The target is cob(I)yrinic acid a,c-diamide adenosyltransferase from Bacillota.

Target sequence: MDRRGLVLVYTGDGKGKTTAAMGLVLRAAGHDHRVLVVQFMKGQKTGEVEALRRFLPQVDVLQCGRDVFVDADNPDEIDIRLARDAFERVRLATSRGDYDLVILDELNVAVDYGLIPENAVLEMIEARDPSVSLVLTGRGASPKIQDVADLVSEVKEIKHHWRQGIPAQAGIEH

Starting binder sequence: MKELTIQKKDEKTAIAWLNGKKIGENLTKEDLVKILKEEGINIVNIRDGKTGELLMQIIFNSLFTPEEIVDLVFELAQ

Folding the sequences together gives this model.
């Protein structure tokens, strides 16, 4: 049975985009699907990557980025190179059908910040093996990328504990 | 589980740690490829030569060959 891969976009200003994508990883792994998780613009350890490392070793993980703020108006050359090198490897893997599910965590932000060209993402979607599903996460998703996606979900921030001075919590934000 | 951390030292050599223990300070590209092929490495950390910052972490069934990982060490690090 030929299965058509879907393009899913999780965007919006609220928390939950990466968490939802990790839920798909868990589900796909439960079906013995081949899964790649790529996290852009992340240079610190996270609970989800640690869990994959410890409990789902069949899932390939690439985390790229520095543990620094990236200036959207003037990104450092190293941050551009990190994003583009990782993206090129993903592009090749998706064109070959090496995975059933590929999570591109924070790719929407990498595009919004100009680290990865919008057209390169559109071309990857078009050229991928048709059996490959893609999940693109991050606030500020490009309207053109949303137009070609099969599913777009927007996570809206209605209330957040940081407004009350409560700092980021392990197991919630990281 | 075997975790290899690599940090560029100059244009031809790098420093590496295996599970946090330094295993060489003047490792060539050929040395690094050999380590990646022979030591059963599961996790690779690439650190910037100037700052020591983590730039990339590759876990399991990598997108990259050992040769490509070594190229990244010298291409990404300034």
């Amino acid at each position: 049975m030929d299965r058509r891969g879907l393009v899913l976009v999780y965007t919006g200003d609220g928390k939950g985009k990466t968490t939802a994508a990790m839920g798909l990883v868990l589900r796909a792994a439960g079906h013995d699907h081949r899964v790649l998780v790529v996290q852009f613009m992340k240079g610190q350890k996270t609970g989800e990557v640690e869990a994959l490392r410890r409990f789902l070793p069949q899932v390939d993980v690439l985390q790229c980025g520095r543990d620094v703020f990236v200036d959207a108006d003037n990104p450092d050359e190293i941050d551009i190179r990190l994003a583009r090198d990782a993206f090129e490897r993903v592009r090749l893997a998706t064109s070959r059908g090496d995975y059933d599910l590929v999570i591109l965590d924070e790719l929407n932000v990498a595009v919004d910040y100009g680290l990865i060209p919008e057209n390169a993402v559109l071309e990857m979607i078009e050229a991928r093996d048709p059996s490959v599903s893609l999940v693109l996460t991050g606030r500020g998703a490009s309207p053109k990328i949303q137009d070609v996606a099969d599913l777009v979900s927007e996570v809206k921030e209605i209330k957040h504990h940081w407004r009350q001075g409560i700092p980021a919590q392990a197991g919630i934000e990281h | 589980m075997k975790e290899l951390t690599i940090q560029k030292k100059d244009e031809k050599t790098a420093i590496a740690w295996l599970n946090g223990k330094k295993i060489g300070e003047n490792l060539t590209k050929e040395d690094l490829v050999k380590i990646l092929k022979e030591e059963g490495i599961n996790i690779v950390n690439i650190r910037d030569g100037k700052t020591g910052e983590l730039l990339m972490q590759i876990i399991f069934n990598s997108l990259f060959t050992p040769e490509e990982i070594v190229d990244l060490v010298f291409e990404l690090a300034q």

All structures and changes in binding described here are computed predictions, with nothing measured experimentally.

The first variant puts F60K and N61K into the starting binder, our initial template, and predicted affinity falls. In this loop, F60 rests on target P57 and N61 forms a backbone hydrogen bond to target D60. K60 lies against D60 instead, while K61 finds no lasting partner. A nearby acidic residue evidently does not guarantee lysine a salt bridge.

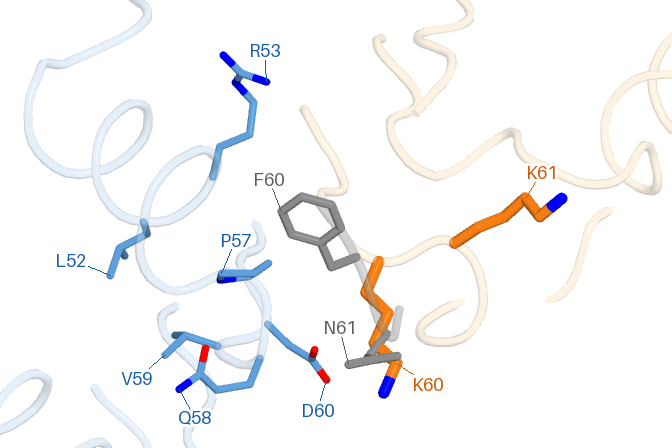
F60K and N61K near target P57 and D60, with old side chains in gray, new ones in orange and target residues in blue. Here and below, any dashes link polar atoms that lie close in one sampled model; the description keeps to bonds found in a majority of the models.

Combining I43Q with I59Y also lowers predicted affinity. Binder I43 packs against target R53, a contact glutamine gives up. On the binder's pairing strand, Y59 keeps the backbone bond to target V61 and reaches V49 and R53, but binder L63 loses touch with target L36. The ring's extra contacts may not cover these losses.

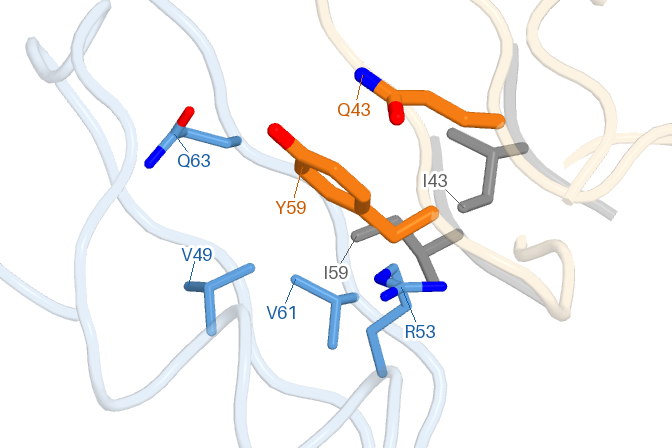
I59Y and I43Q beside target V49, R53 and V61.

With I58K and E68D, predicted affinity falls sharply. Binder I58 only grazes target V61 and L62, and the helical D68 preserves E68's salt bridge to target R89, so the contacts explain little. One possibility is that a charge at strand position 58 disturbs the binder's own packing.

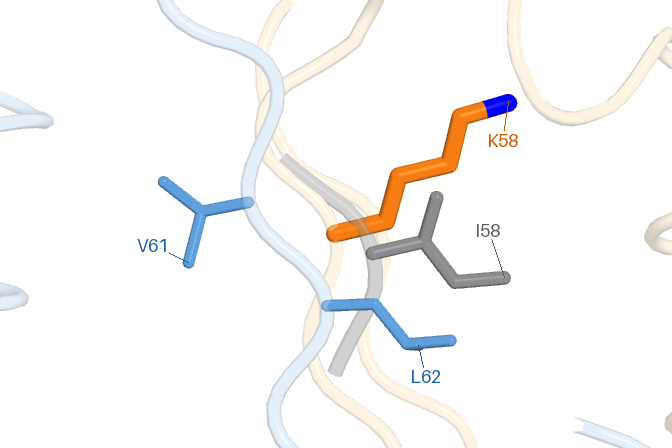
I58K beside target V61 and L62.

The pair I59T and F60L brings a fall in predicted affinity. T59 maintains the strand pairing and adds a hydrogen bond to the backbone of target V61, while L60 loses the contact with target P57. Threonine offers less nonpolar surface than isoleucine, so either mutation could be responsible.

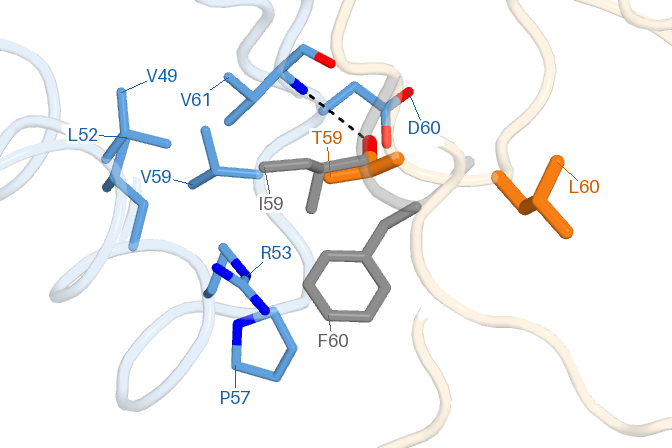
I59T and F60L near target R53, P57 and V61.

Predicted affinity holds about steady with I59M and L76K. Flexible, nonpolar M59 keeps its hold on target V61 and extends to R53. In the binder's helix, K76 trades leucine's contacts with target R81 and L82 for a salt bridge to D85. Gains and losses may balance, and the template is retained.

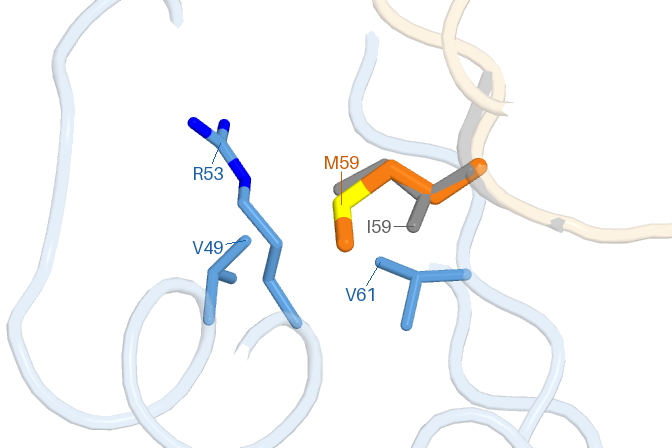
I59M among target V49, R53 and V61.

L55Y together with Q57K reduces predicted affinity. Both strand positions keep their backbone bonds, to target G65 and Q63 respectively, and Y55 touches target R66, I78 and L82 just as leucine does. Binder S62 even gains a hydrogen bond to target Y99. The contacts leave this decline unexplained.

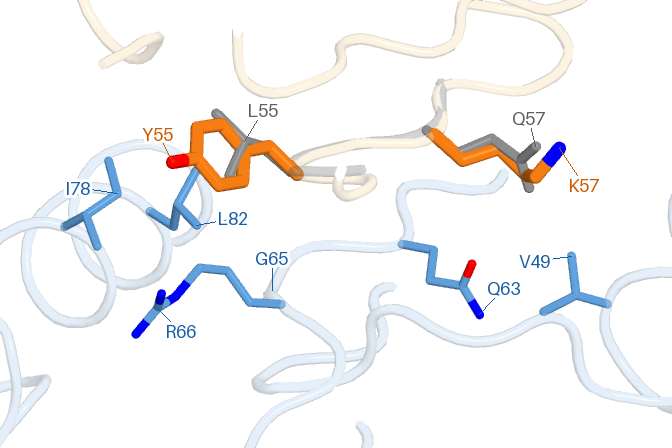
L55Y and Q57K with target Q63, G65, R66, I78 and L82.

For I58L with L63G, predicted affinity again falls. L58 packs more closely on target L62, but glycine strips away the loop side chain that covers target L36 and L62, leaving only a faint touch on Y99. Lost hydrophobic packing and a floppier loop are plausible causes.

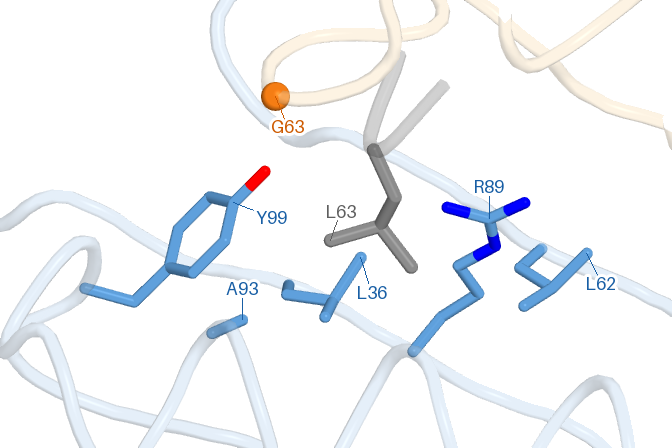
L63G near target L36, L62 and Y99.

F60K returns alongside Q78K, leaving predicted affinity essentially unchanged and the template in place. This time K60 hydrogen-bonds to the backbone of target P57 and Q58, while binder position 78 has no stable contact before or after. The ring at 60 thus seems dispensable, which casts suspicion on N61K in the first variant.

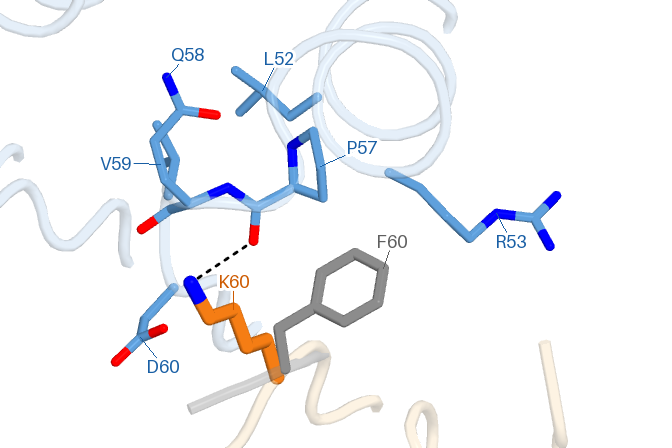
F60K beside target P57 and Q58.

Introducing I43D and S62Y makes predicted affinity fall. D43 forms salt bridges with target K45 and R53, and Y62 leans on target D60, which serine hardly reaches. However, the binder shifts, and its L55 loses both the backbone bond to target G65 and its packing on R66 and L82. The new charge pairs seem a poor exchange for that strand contact.

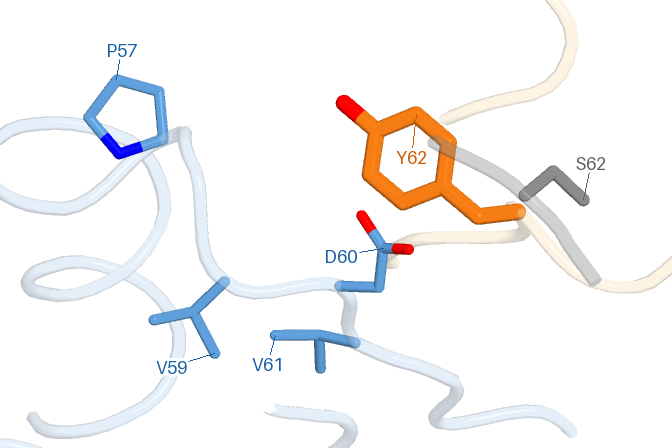
S62Y near target P57, D60 and V61.

L55I and M56K produce a steep fall in predicted affinity. The modelled complex is too uncertain for new contacts to be read. In the template, L55 pairs with target G65 and M56 lies on target L62 and C64. Placing a charge on that nonpolar patch is probably costly, although the altered branching at 55 may contribute.

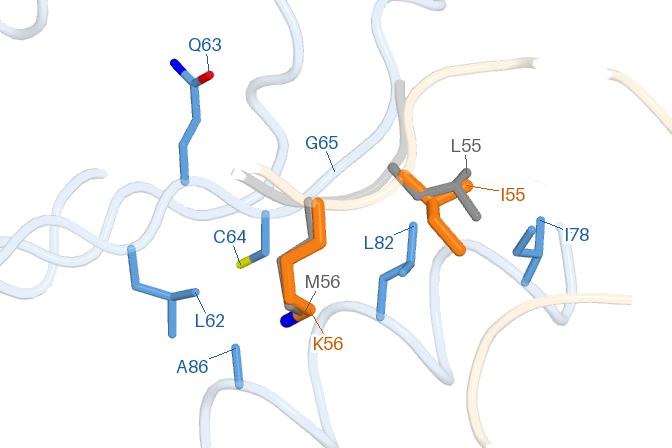
L55I and M56K with target L62, C64, G65 and L82.

Predicted affinity declines when L54T accompanies F60L. Binder loop position 54 only skims the target around G65 and R66 with either side chain. L60 again lacks the contact with target P57 and merely brushes D60. Both variants containing F60L fare worse, perhaps because leucine supplies neither phenylalanine's packing nor the hydrogen bonds lysine can make, but it is never tested alone.

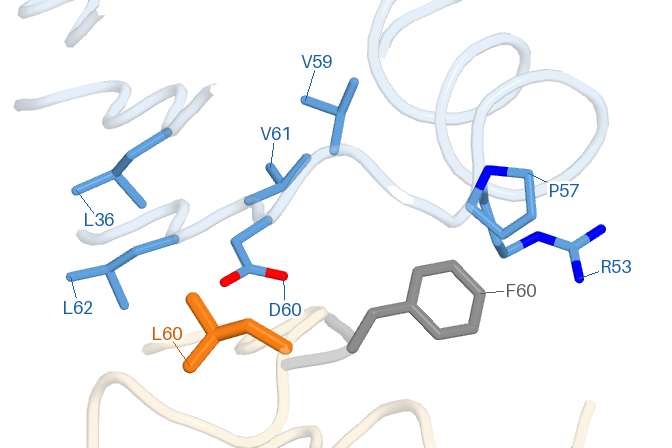
F60L near target P57 and D60.

With E53W and L63E, the fall in predicted affinity is large. W53 exchanges a salt bridge to target R66 for packing on V68. E63 abandons target L36 and L62 and, despite contacts with R89 and Y99, brings its negative charge close to target D98. Repulsion there could compound the loss of leucine's packing.

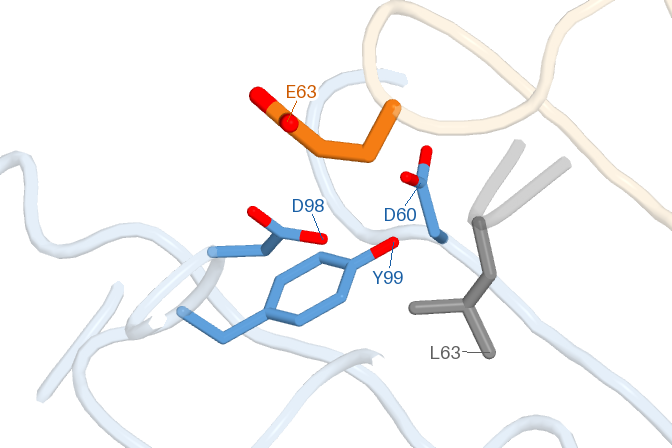
L63E near target D60, D98 and Y99, with the old binder overlaid on the new pose.

The next variant carries I59L and F64Y, and predicted affinity rises. L59 preserves the pairing with target V61 and also packs on R53. Y64 keeps phenylalanine's contacts with target L62 and R89, while its hydroxyl can now hydrogen-bond to D85. Both add contacts without giving up old ones, which may explain the gain. This variant becomes the template.

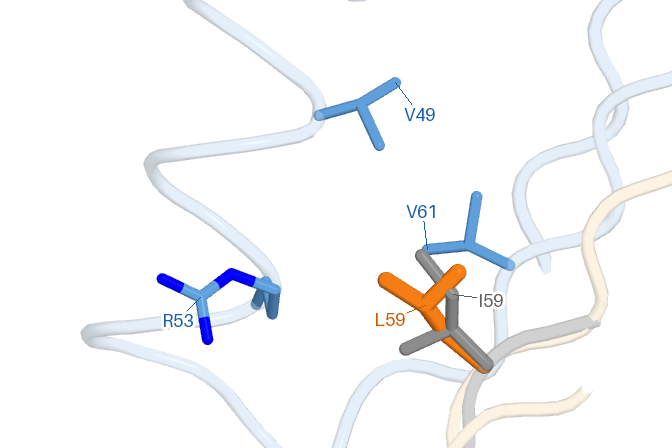
I59L among target V49, R53 and V61.

Adding Q57F and N61H raises predicted affinity further. F57 retains the backbone bond to target Q63 and lays its ring across V49, V61 and K45, whose long side chain offers nonpolar surface. Where N61 scarcely touches target D60 in the current template, H61 hydrogen-bonds to it and to the P57 backbone, and packs on Q58. Nearby contacts rearrange, with binder F60 leaving target P57 and binder I58 settling on target L62. Either mutation could drive the gain, and both are carried forward.

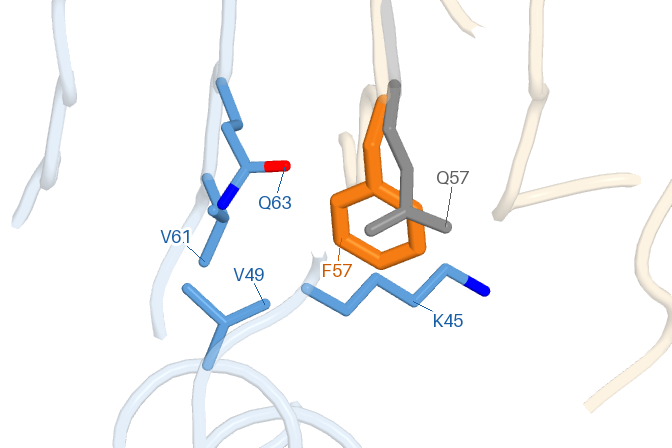
Q57F beside target K45, V49, V61 and Q63.

On that template, E53Q and S62N give another rise in predicted affinity, and both are kept. Q53 surrenders the salt bridge to target R66 and only skirts R66, D67 and V68, while N62, like serine, hardly meets target D60. The contacts do not account for the improvement, but that salt bridge appears expendable.

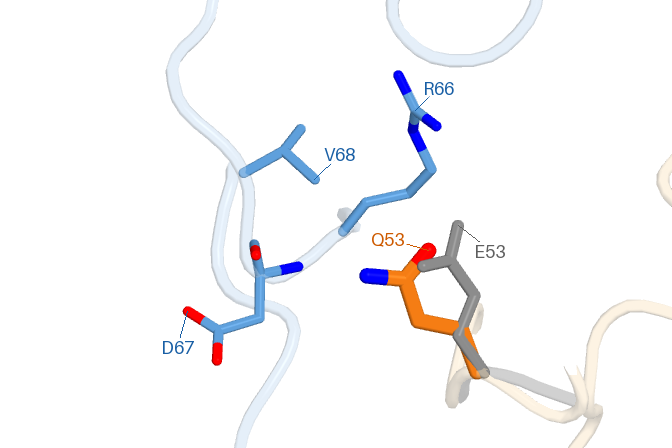
E53Q near target R66, D67 and V68.

This is the best design overall, combining E53Q, Q57F, I59L, N61H, S62N and F64Y. Its modelled interface is confident, and its predicted affinity is far above that of the starting binder.

Final binder sequence: MKELTIQKKDEKTAIAWLNGKKIGENLTKEDLVKILKEEGINIVNIRDGKTGQLLMFILFHNLYTPEEIVDLVFELAQ

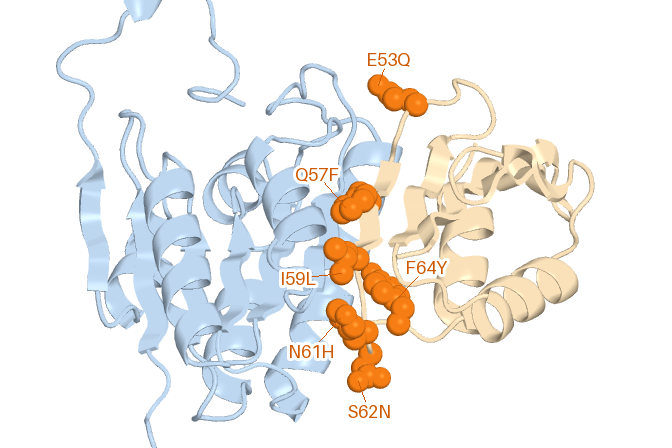
The whole final complex, with the target in pale blue, the binder in pale orange and side chains that differ from the start as orange spheres.

For this target, the predictions favor a binder strand whose positions 55, 57 and 59 pair by backbone with target G65, Q63 and V61. Its side chains are best nonpolar: leucine at 55 and methionine at 56 around target L82 and C64, isoleucine at 58 on L62, and phenylalanine at 57 with leucine at 59 over V49, V61 and R53. Binder I43 adds packing on target R53.

Beyond the strand, the favored design has a hydrogen-bonding histidine at 61 facing target D60, leucine at 63 against L36, and an aromatic residue at 64 on R89. The tyrosine's bond to target D85 does not persist in the final model. The binder's helix supplies E68 for a salt bridge to target R89 and L76 for packing on R81 and L82, while neutral polar residues suit 53 and 62.

Because mutations come in pairs, the cautions are inferences: avoid lysine along binder positions 56 to 58, glycine or glutamate at 63, and new salt bridges that come at the expense of strand pairing.